# Mutational analysis of a minibinder against an HTH crp-type domain-containing protein

Target, an HTH crp-type domain-containing protein from Enterobacteriaceae (possibly a single domain of it): MNGLTIPFEHFQTNKIAGVNFTAVMKLVYFFLDANKNQDGVIHISQTDLADMVGVTRATIGKVINSLKEMGLLVKSEQVAGNDILNYKTLPIRQYGRGYSK

Starting binder, 93 residues: GKKFKPGNGKKYLKDVKDPNIDDIIIRPAGKDDDGNALLAFVITYKDGKDPSAYNVAIPVDVSEKDVDKLSDKEVKEALKEAVEIAKEAKAAQ

Co-folded model of the target and the binder:
Amino acid sequence: MNGLTIPFEHFQTNKIAGVNFTAVMKLVYFFLDANKNQDGVIHISQTDLADMVGVTRATIGKVINSLKEMGLLVKSEQVAGNDILNYKTLPIRQYGRGYSK
Amino acid sequence: GKKFKPGNGKKYLKDVKDPNIDDIIIRPAGKDDDGNALLAFVITYKDGKDPSAYNVAIPVDVSEKDVDKLSDKEVKEALKEAVEIAKEAKAAQ
């Protein structure tokens, strides 16, 4: 398991794609990004992730869905269906008119 | 909203005519400095088995409170602009 680093630029980011980028979302996103395999894929159970972060499994489910809506997670392959996450993290990319840096 | 529903961007994939785009998510994203509502388009590519996503904000000519009253035509016009920006950003990678 690798530690995580949250760049100050992203620590200061309050919203992505109209979704609040909460503290728990930041912890989860950057932990997953730091612990992906050589193919860039994350294989971790929602239960194990919840235990590590100190939240409920239901909270992790909501966080994962939010990260997908923000374009920060995408499914890599067939999902295991139950408790296993099978995702890739994507870089935080914000473009267009009206976004603040 | 009634006419516009967050996350309902997949129906527009045929209108974009880019086979590399896998998914589109559309969300209200507040307003710009002029008071125009912003739509955020999250455009996901599965090009070459190397997925990427681009979050593009486009102002629309309504107030933030009226975003749910946008027609499909208005959403398609904003999406067209968002896709052009995403294509330019992707090509610059």
């Amino acid at each position: 398991m690798n530690g995580l680093t949250i760049p100050f630029e992203h620590f200061q980011t309050n919203k992505i794609a109209g979704v609040n980028f909460t503290a728990v979302m930041k912890l989860v996103y950057f932990f997953l990004d730091a612990n992906k395999n050589q193919d860039g894929v994350i294989h971790i159970s929602q239960t194990d992730l919840a235990d590590m972060v100190g939240v409920t499994r239901a909270t992790i489910g909501k966080v994962i869905n939010s990260l997908k809506e923000m374009g920060l997670l995408v499914k890599s392959e067939q999902v295991a269906g139950n408790d296993i996450l099978n995702y890739k993290t994507l870089p935080i990319r914000q473009y267009g008119r009206g976004y603040s840096k | 909203g009634k006419k516009f529903k967050p996350g309902n961007g997949k129906k527009y994939l045929k209108d974009v005519k880019d086979p590399n785009i896998d998914d589109i998510i559309i969300r209200p994203a507040g307003k710009d400095d002029d008071g125009n509502a912003l739509l955020a388009f999250v455009i996901t590519y599965k090009d070459g088995k190397d997925p990427s996503a681009y979050n593009v904000a486009i102002p629309v000519d309504v107030s933030e409170k009226d975003v749910d009253k946008l027609s499909d035509k208005e959403v398609k016009e904003a999406l067209k602009e968002a896709v052009e920006i995403a294509k330019e950003a992707k090509a610059a990678q």

The site centred on the target loop from Arg93 to Tyr99, which formed backbone hydrogen bonds with Asn55 and Ala57 in the binder's third strand. The binder's second helix met target Tyr95 and Arg97, while its first two strands reached target Ala17, Val19, Glu69 and Met70. All structures and binding outcomes described here were computed, and none was measured. Every mutation was made in the binder, on the best design then available (the current lead).

## Trial 1: Ile25His and Gln93Leu

With Ile25His and Gln93Leu, predicted affinity was essentially neither raised nor lowered, and the starting design remained the current lead. In the first strand, His25 rested against target Glu69 as isoleucine had, and binder loop position 93 stayed marginal to the interface. Binder Arg27 lost its hydrogen bond to the backbone of target Ala17 at no evident cost.

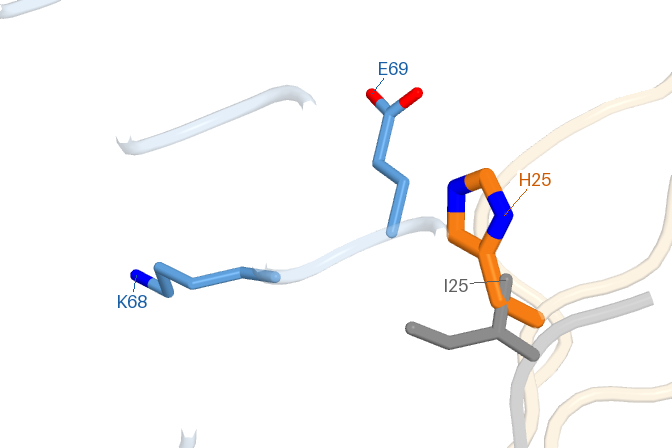
Ile25His beside target Lys68 and Glu69, with the old side chain gray, the new one orange and target residues blue. The close-ups each come from a single predicted structure, whose polar contacts are dashed; the discussion ignores those that don't recur across predictions.

## Trial 2: Ala40Leu and Pro59Trp

Ala40Leu and Pro59Trp were predicted to make the binder hold far less tightly, and were discarded. Second-strand Ala40 had lain against target Ala17, and third-strand Pro59 against target Arg97. The variant could not be placed reliably, so crowding by either larger side chain was only a plausible explanation.

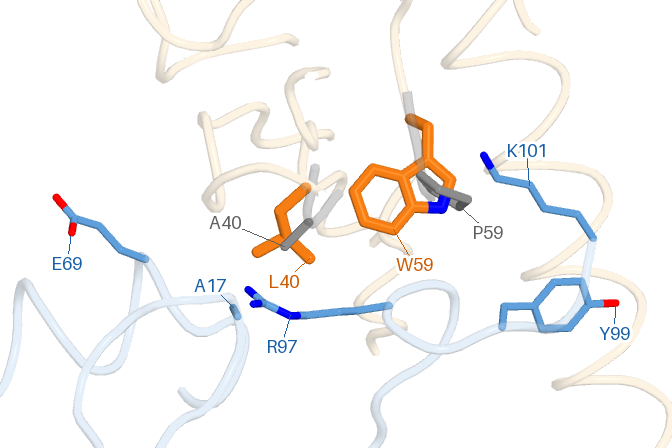
Ala40Leu and Pro59Trp with target Ala17, Glu69, Arg97 and Tyr99.

## Trial 3: Leu38Tyr, Val42Lys and Asn55Met

The mutant carrying Leu38Tyr, Val42Lys and Asn55Met was classed as strongly affinity-reducing in the prediction and was dropped. Second-strand Leu38 and Val42 had touched target Gly98 and Met70, respectively, while Asn55 had contacted target Ala17 and Gln94 and hydrogen-bonded to target Tyr99. No dependable complex emerged. A charge beside methionine, or the loss of the asparagine amide, may have contributed.

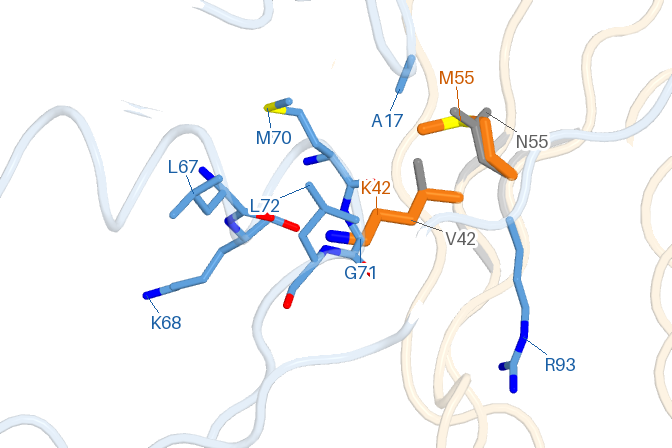
Asn55Met and Val42Lys, overlaid on the earlier design's pose, near target Ala17, Met70, Gly71 and Arg93.

## Trial 4: Pro51Tyr and Ser52Asp

The binder with Pro51Tyr and Ser52Asp was predicted to outbind the current lead and replaced it. In the third strand, Tyr51 kept proline's contact with target Val74, reached target Lys75 and hydrogen-bonded to target Glu77, while its backbone bonded to target Lys88. Asp52 formed a salt bridge with target Arg93, which serine had only grazed. Either mutation could have outweighed the contacts lost elsewhere, including those to target Met70 and Gly71.

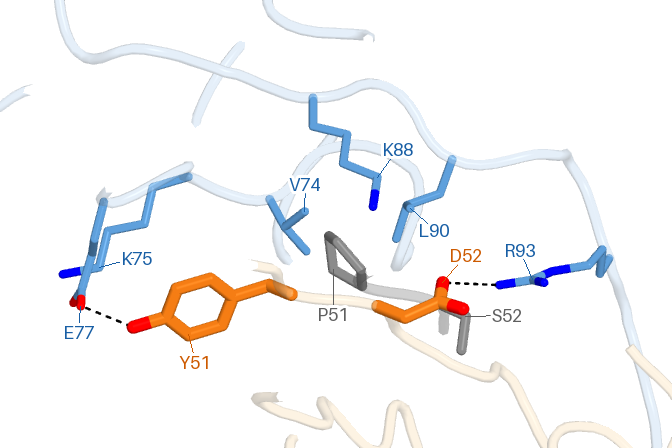
Pro51Tyr and Ser52Asp with target Val74, Lys75, Glu77, Lys88 and Arg93.

## Trial 5: Thr44Phe and Pro59Ala

Thr44Phe and Pro59Ala left computed affinity about level with the current lead and were not retained. Second-strand Phe44 reached target Gly71, whereas threonine had lacked a steady partner, and Ala59 gave up proline's contact with target Arg97. Binder Asp32 and Leu38 picked up contacts with that arginine, so gains and losses may have cancelled.

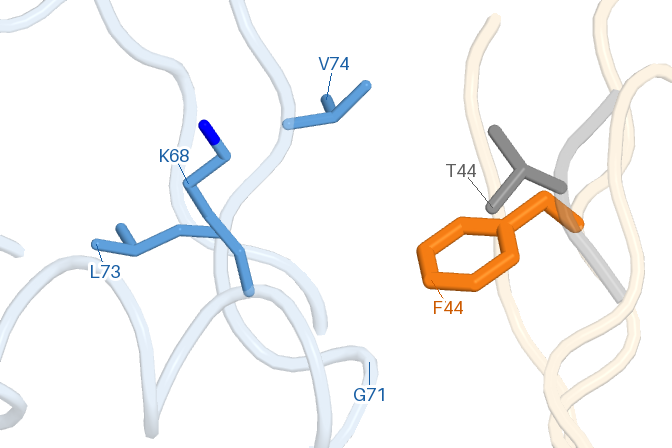
Thr44Phe with target Lys68, Gly71, Leu73 and Val74.

## Trial 6: Asp50Leu and Ala53Arg

Asp50Leu and Ala53Arg greatly loosened modelled binding and were rejected. Both lay in the third strand, where Asp50 had hydrogen-bonded to target Gln78 and the Ala53 backbone to target Arg93. The variant's position on the target was uncertain. Leucine could not offer aspartate's polar group, and arginine may have brought unwelcome bulk and like charge near target Arg93.

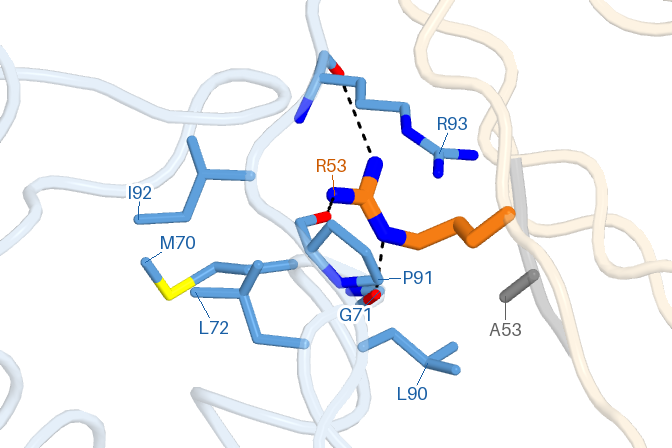
Ala53Arg with target Met70, Gly71, Leu90 and Arg93.

## Trial 7: Asp32Thr and Lys49Glu

Asp32Thr with Lys49Glu was predicted to be affinity-reducing, and the current lead stood. Binder loop residue Lys49 had lain against target Glu77 and Gln78, sharing a backbone hydrogen bond with the former. Glu49 put a negative charge near that same glutamate, and binder Tyr51 lost its hold on it, suggesting repulsion. First-strand Thr32 also gave up aspartate's contact with target Gly98.

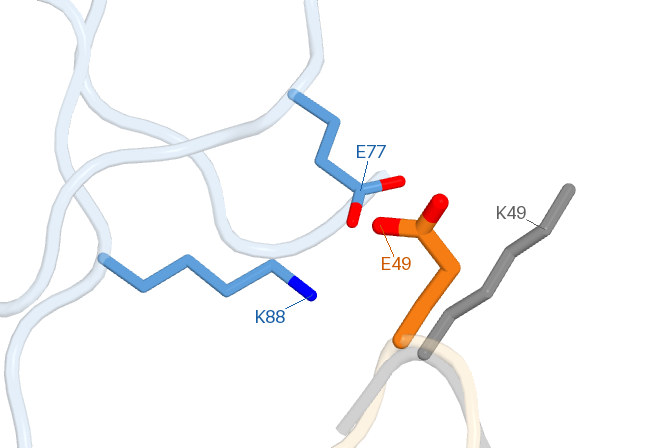
Lys49Glu with target Glu77 and Lys88, the old binder superposed on the new pose.

## Trial 8: Thr44Lys and Ala57Tyr

The binder with Thr44Lys and Ala57Tyr surpassed the current lead in predicted binding, and both mutations were carried forward. Tyr57 preserved the backbone pairing with target Tyr95 and Arg97 and the contact with target Tyr99, adding packing and hydrogen bonds to target Gln94 and the Ala17 backbone. Its polar-tipped ring apparently used space that alanine had left empty. Lys44, longer than threonine, hydrogen-bonded to the backbone of target Lys68 and may also have helped.

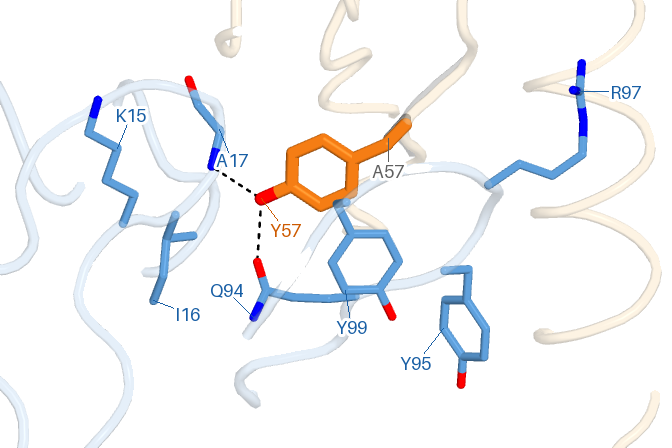
Ala57Tyr with target Ala17, Gln94, Tyr95, Arg97 and Tyr99.

## Trial 9: Leu38Thr, Tyr54Phe and Ile58Gln

After Leu38Thr, Tyr54Phe and Ile58Gln, expected affinity was about unchanged, and none was kept. Third-strand Phe54 lay against target Arg93 and Tyr95 as tyrosine had, suggesting that the hydroxyl was dispensable. Thr38 lost leucine's contacts with target Gly98 and Tyr99, and binder position 58 remained peripheral.

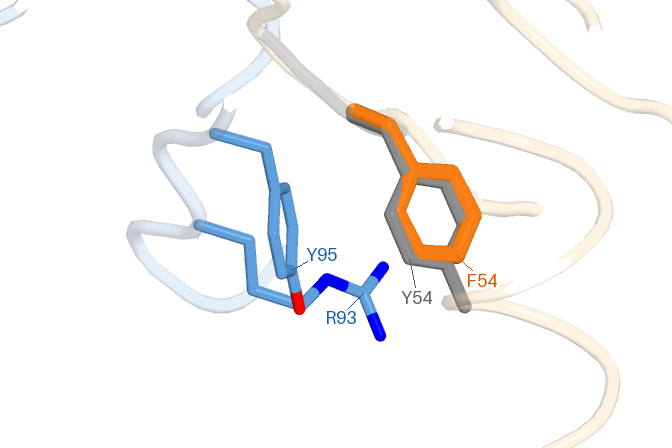
Tyr54Phe with target Arg93 and Tyr95.

## Trial 10: Leu38Val, Tyr51Gln and Val56Arg

Leu38Val, Tyr51Gln and Val56Arg were predicted to weaken binding sharply and were set aside. No trustworthy arrangement was obtained. Since a smaller residue at binder position 38 had been tolerated, likelier causes were removing the Tyr51 ring from target Val74 or replacing compact Val56, against target Tyr95, with a long charged side chain.

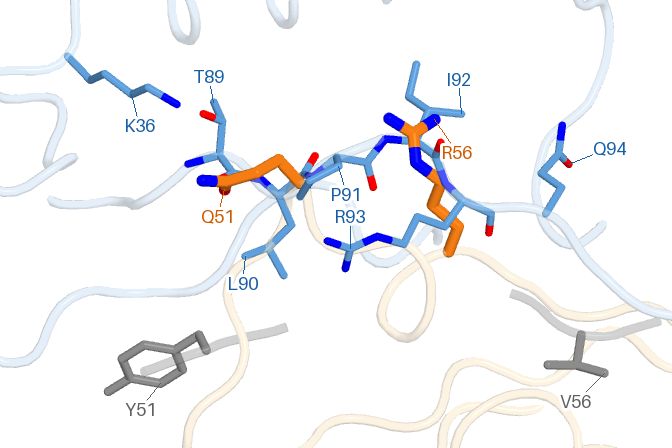
Val56Arg and Tyr51Gln, overlaid on the earlier design's pose, with target Lys36 and Thr89 through Gln94.

## Trial 11: Arg27Pro, Ala40Glu and Asn55Tyr

The prediction classed Arg27Pro, Ala40Glu and Asn55Tyr together as strongly affinity-reducing, and they were dropped. Binder Arg27 had contacted target Ala17 and Val19 and formed a salt bridge with target Glu69. The new contacts could not be assigned. Proline may have distorted the first strand, and Glu40 or Tyr55 may have been too large for the space near target Ala17 and Gln94.

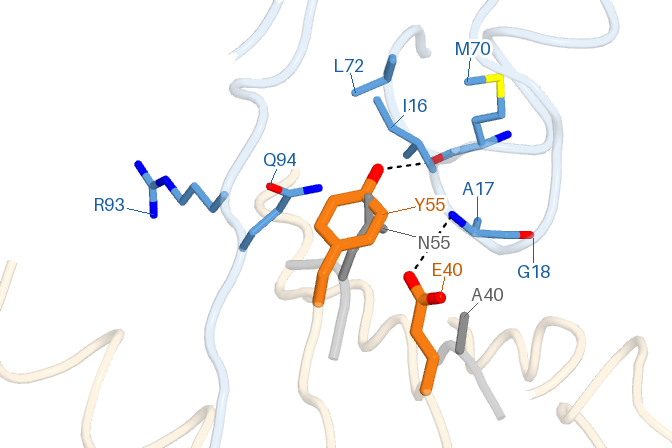
Asn55Tyr and Ala40Glu with target Ala17, Met70, Arg93 and Gln94.

## Trial 12: Ile24Val and Glu84Lys

The binder with Ile24Val and Glu84Lys roughly matched the current lead in modelled affinity and did not replace it. Neither position, in the first strand and second helix respectively, steadily touched the target before or after. Binder Arg27 lost its bonds to target Ala17 and Glu69, which suggested that they were not essential.

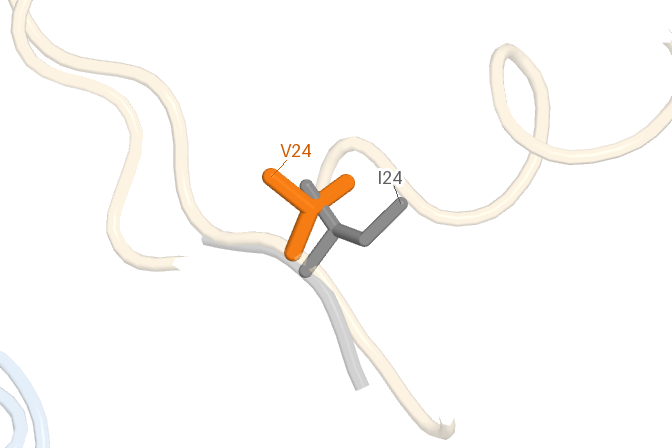
Ile24Val, with no target residue near enough to draw.

## Trial 13: Asn55Arg and Tyr57Ile

With Asn55Arg and Tyr57Ile, predicted affinity fell far below that of the current lead, which was retained. Backbone pairing survived, and Arg55 added hydrogen bonds to the target backbone, including at Gly71 and Pro91. Ile57, however, lost tyrosine's contacts with target Ala17 and Tyr99 and its hydrogen bond to target Gln94. Those losses, or the cost of burying arginine, probably outweighed the new bonds.

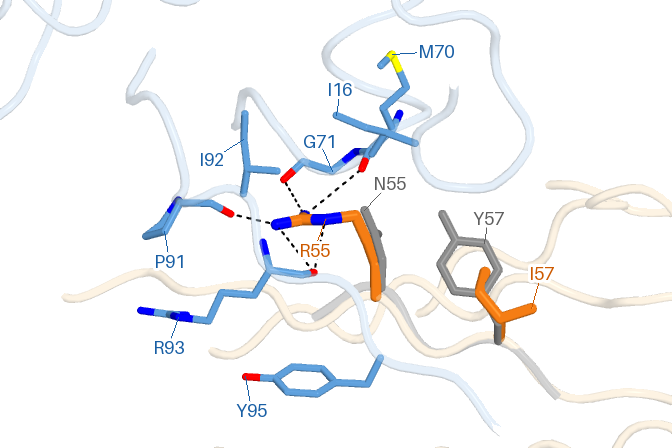
Asn55Arg and Tyr57Ile with target Met70, Gly71, Pro91, Arg93 and Tyr95.

## Trial 14: Gly7Lys, Lys10Glu and Tyr45Phe

Gly7Lys, Lys10Glu and Tyr45Phe were predicted to tighten binding, and the variant became the current lead. The positions lay in a loop, the first helix and the second strand, respectively, and none steadily touched the target in either design. The contacts did not explain the gain.

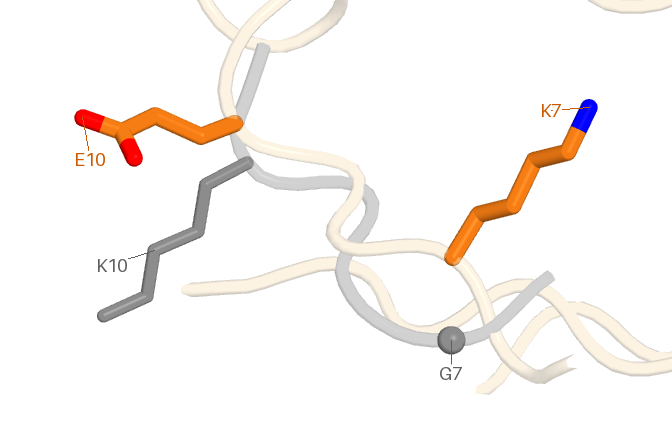
Gly7Lys and Lys10Glu, with no target residue within drawing range.

## Trial 15: Leu13Tyr, Tyr54Trp and Val56Ala

The combination of Leu13Tyr, Tyr54Trp and Val56Ala was computed to be affinity-reducing and was discarded. Trp54 still met target Arg93 and Tyr95, but Ala56 only brushed the tyrosine on which valine had rested. Position 13, in the binder's first helix, stayed off the interface. Reduced packing or the larger ring could have been responsible.

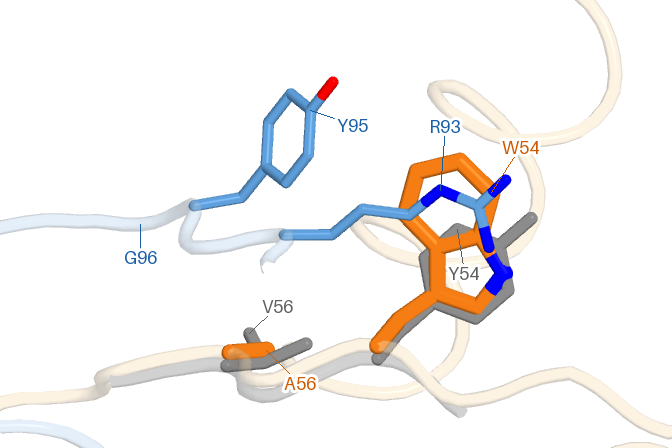
Tyr54Trp and Val56Ala with target Arg93, Tyr95 and Gly96.

## Trial 16: Asp32Asn and Tyr54Trp

The binder with Asp32Asn and Tyr54Trp was predicted to underperform the current lead and was not kept. Asn32 still touched target Gly98, and Trp54 target Arg93 and Tyr95, so the contacts offered no explanation. Both tryptophan at binder position 54 and the removal of Asp32 had accompanied earlier declines, but neither was tested alone.

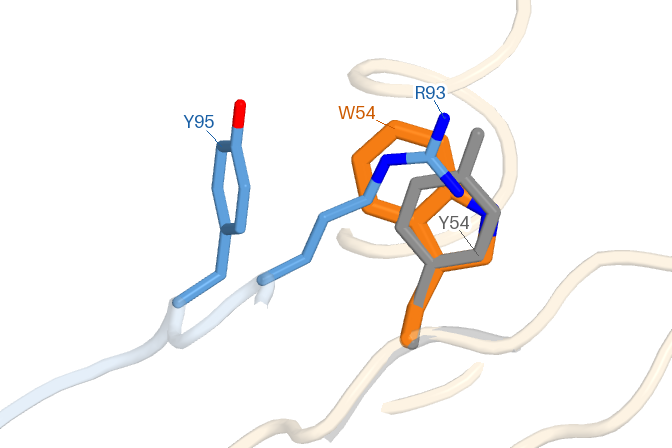
Tyr54Trp with target Arg93 and Tyr95.

## Final design and the target's preferences

The best design came from trial 14 and was predicted to bind far better than the start. It carried Gly7Lys, Lys10Glu, Thr44Lys, Tyr45Phe, Pro51Tyr, Ser52Asp and Ala57Tyr.

Final binder: GKKFKPKNGEKYLKDVKDPNIDDIIIRPAGKDDDGNALLAFVIKFKDGKDYDAYNVYIPVDVSEKDVDKLSDKEVKEALKEAVEIAKEAKAAQ

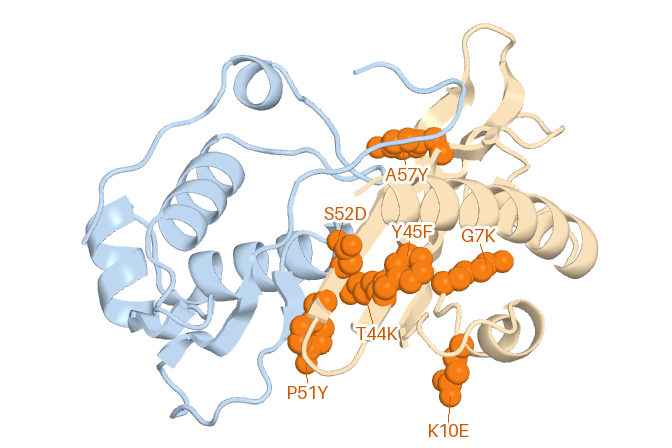
The final complex, with the target pale blue, the binder pale orange and side chains that differ from the start as orange spheres.

The predictions favored a binder strand whose backbone, at positions 55 and 57, paired with target Arg93, Tyr95 and Arg97. Along it, they favored Tyr51 for packing on target Val74 and bonding to target Glu77, an acidic residue at 52 opposite target Arg93, compact polar Asn55, and Tyr57 among target Ala17, Gln94 and Tyr99. Target Tyr95 was covered by tyrosine or phenylalanine at binder position 54, together with nonpolar Val56, Ile85 and Ala89. The neighbouring strand supplied small Ala40, nonpolar Val42 and the long hydrogen-bond donor Lys44.

The predictions disfavored binders with bulky replacements at 40, 53 or 55, positive charge at 42 or 56, alanine at 56, tryptophan at 54, proline at 27, or an acid at 49 facing target Glu77. Designs that lost Asp32, Asp50, Tyr51 or Tyr57 also fared worse. Because mutations were always tested in groups, each single-position preference remained an inference.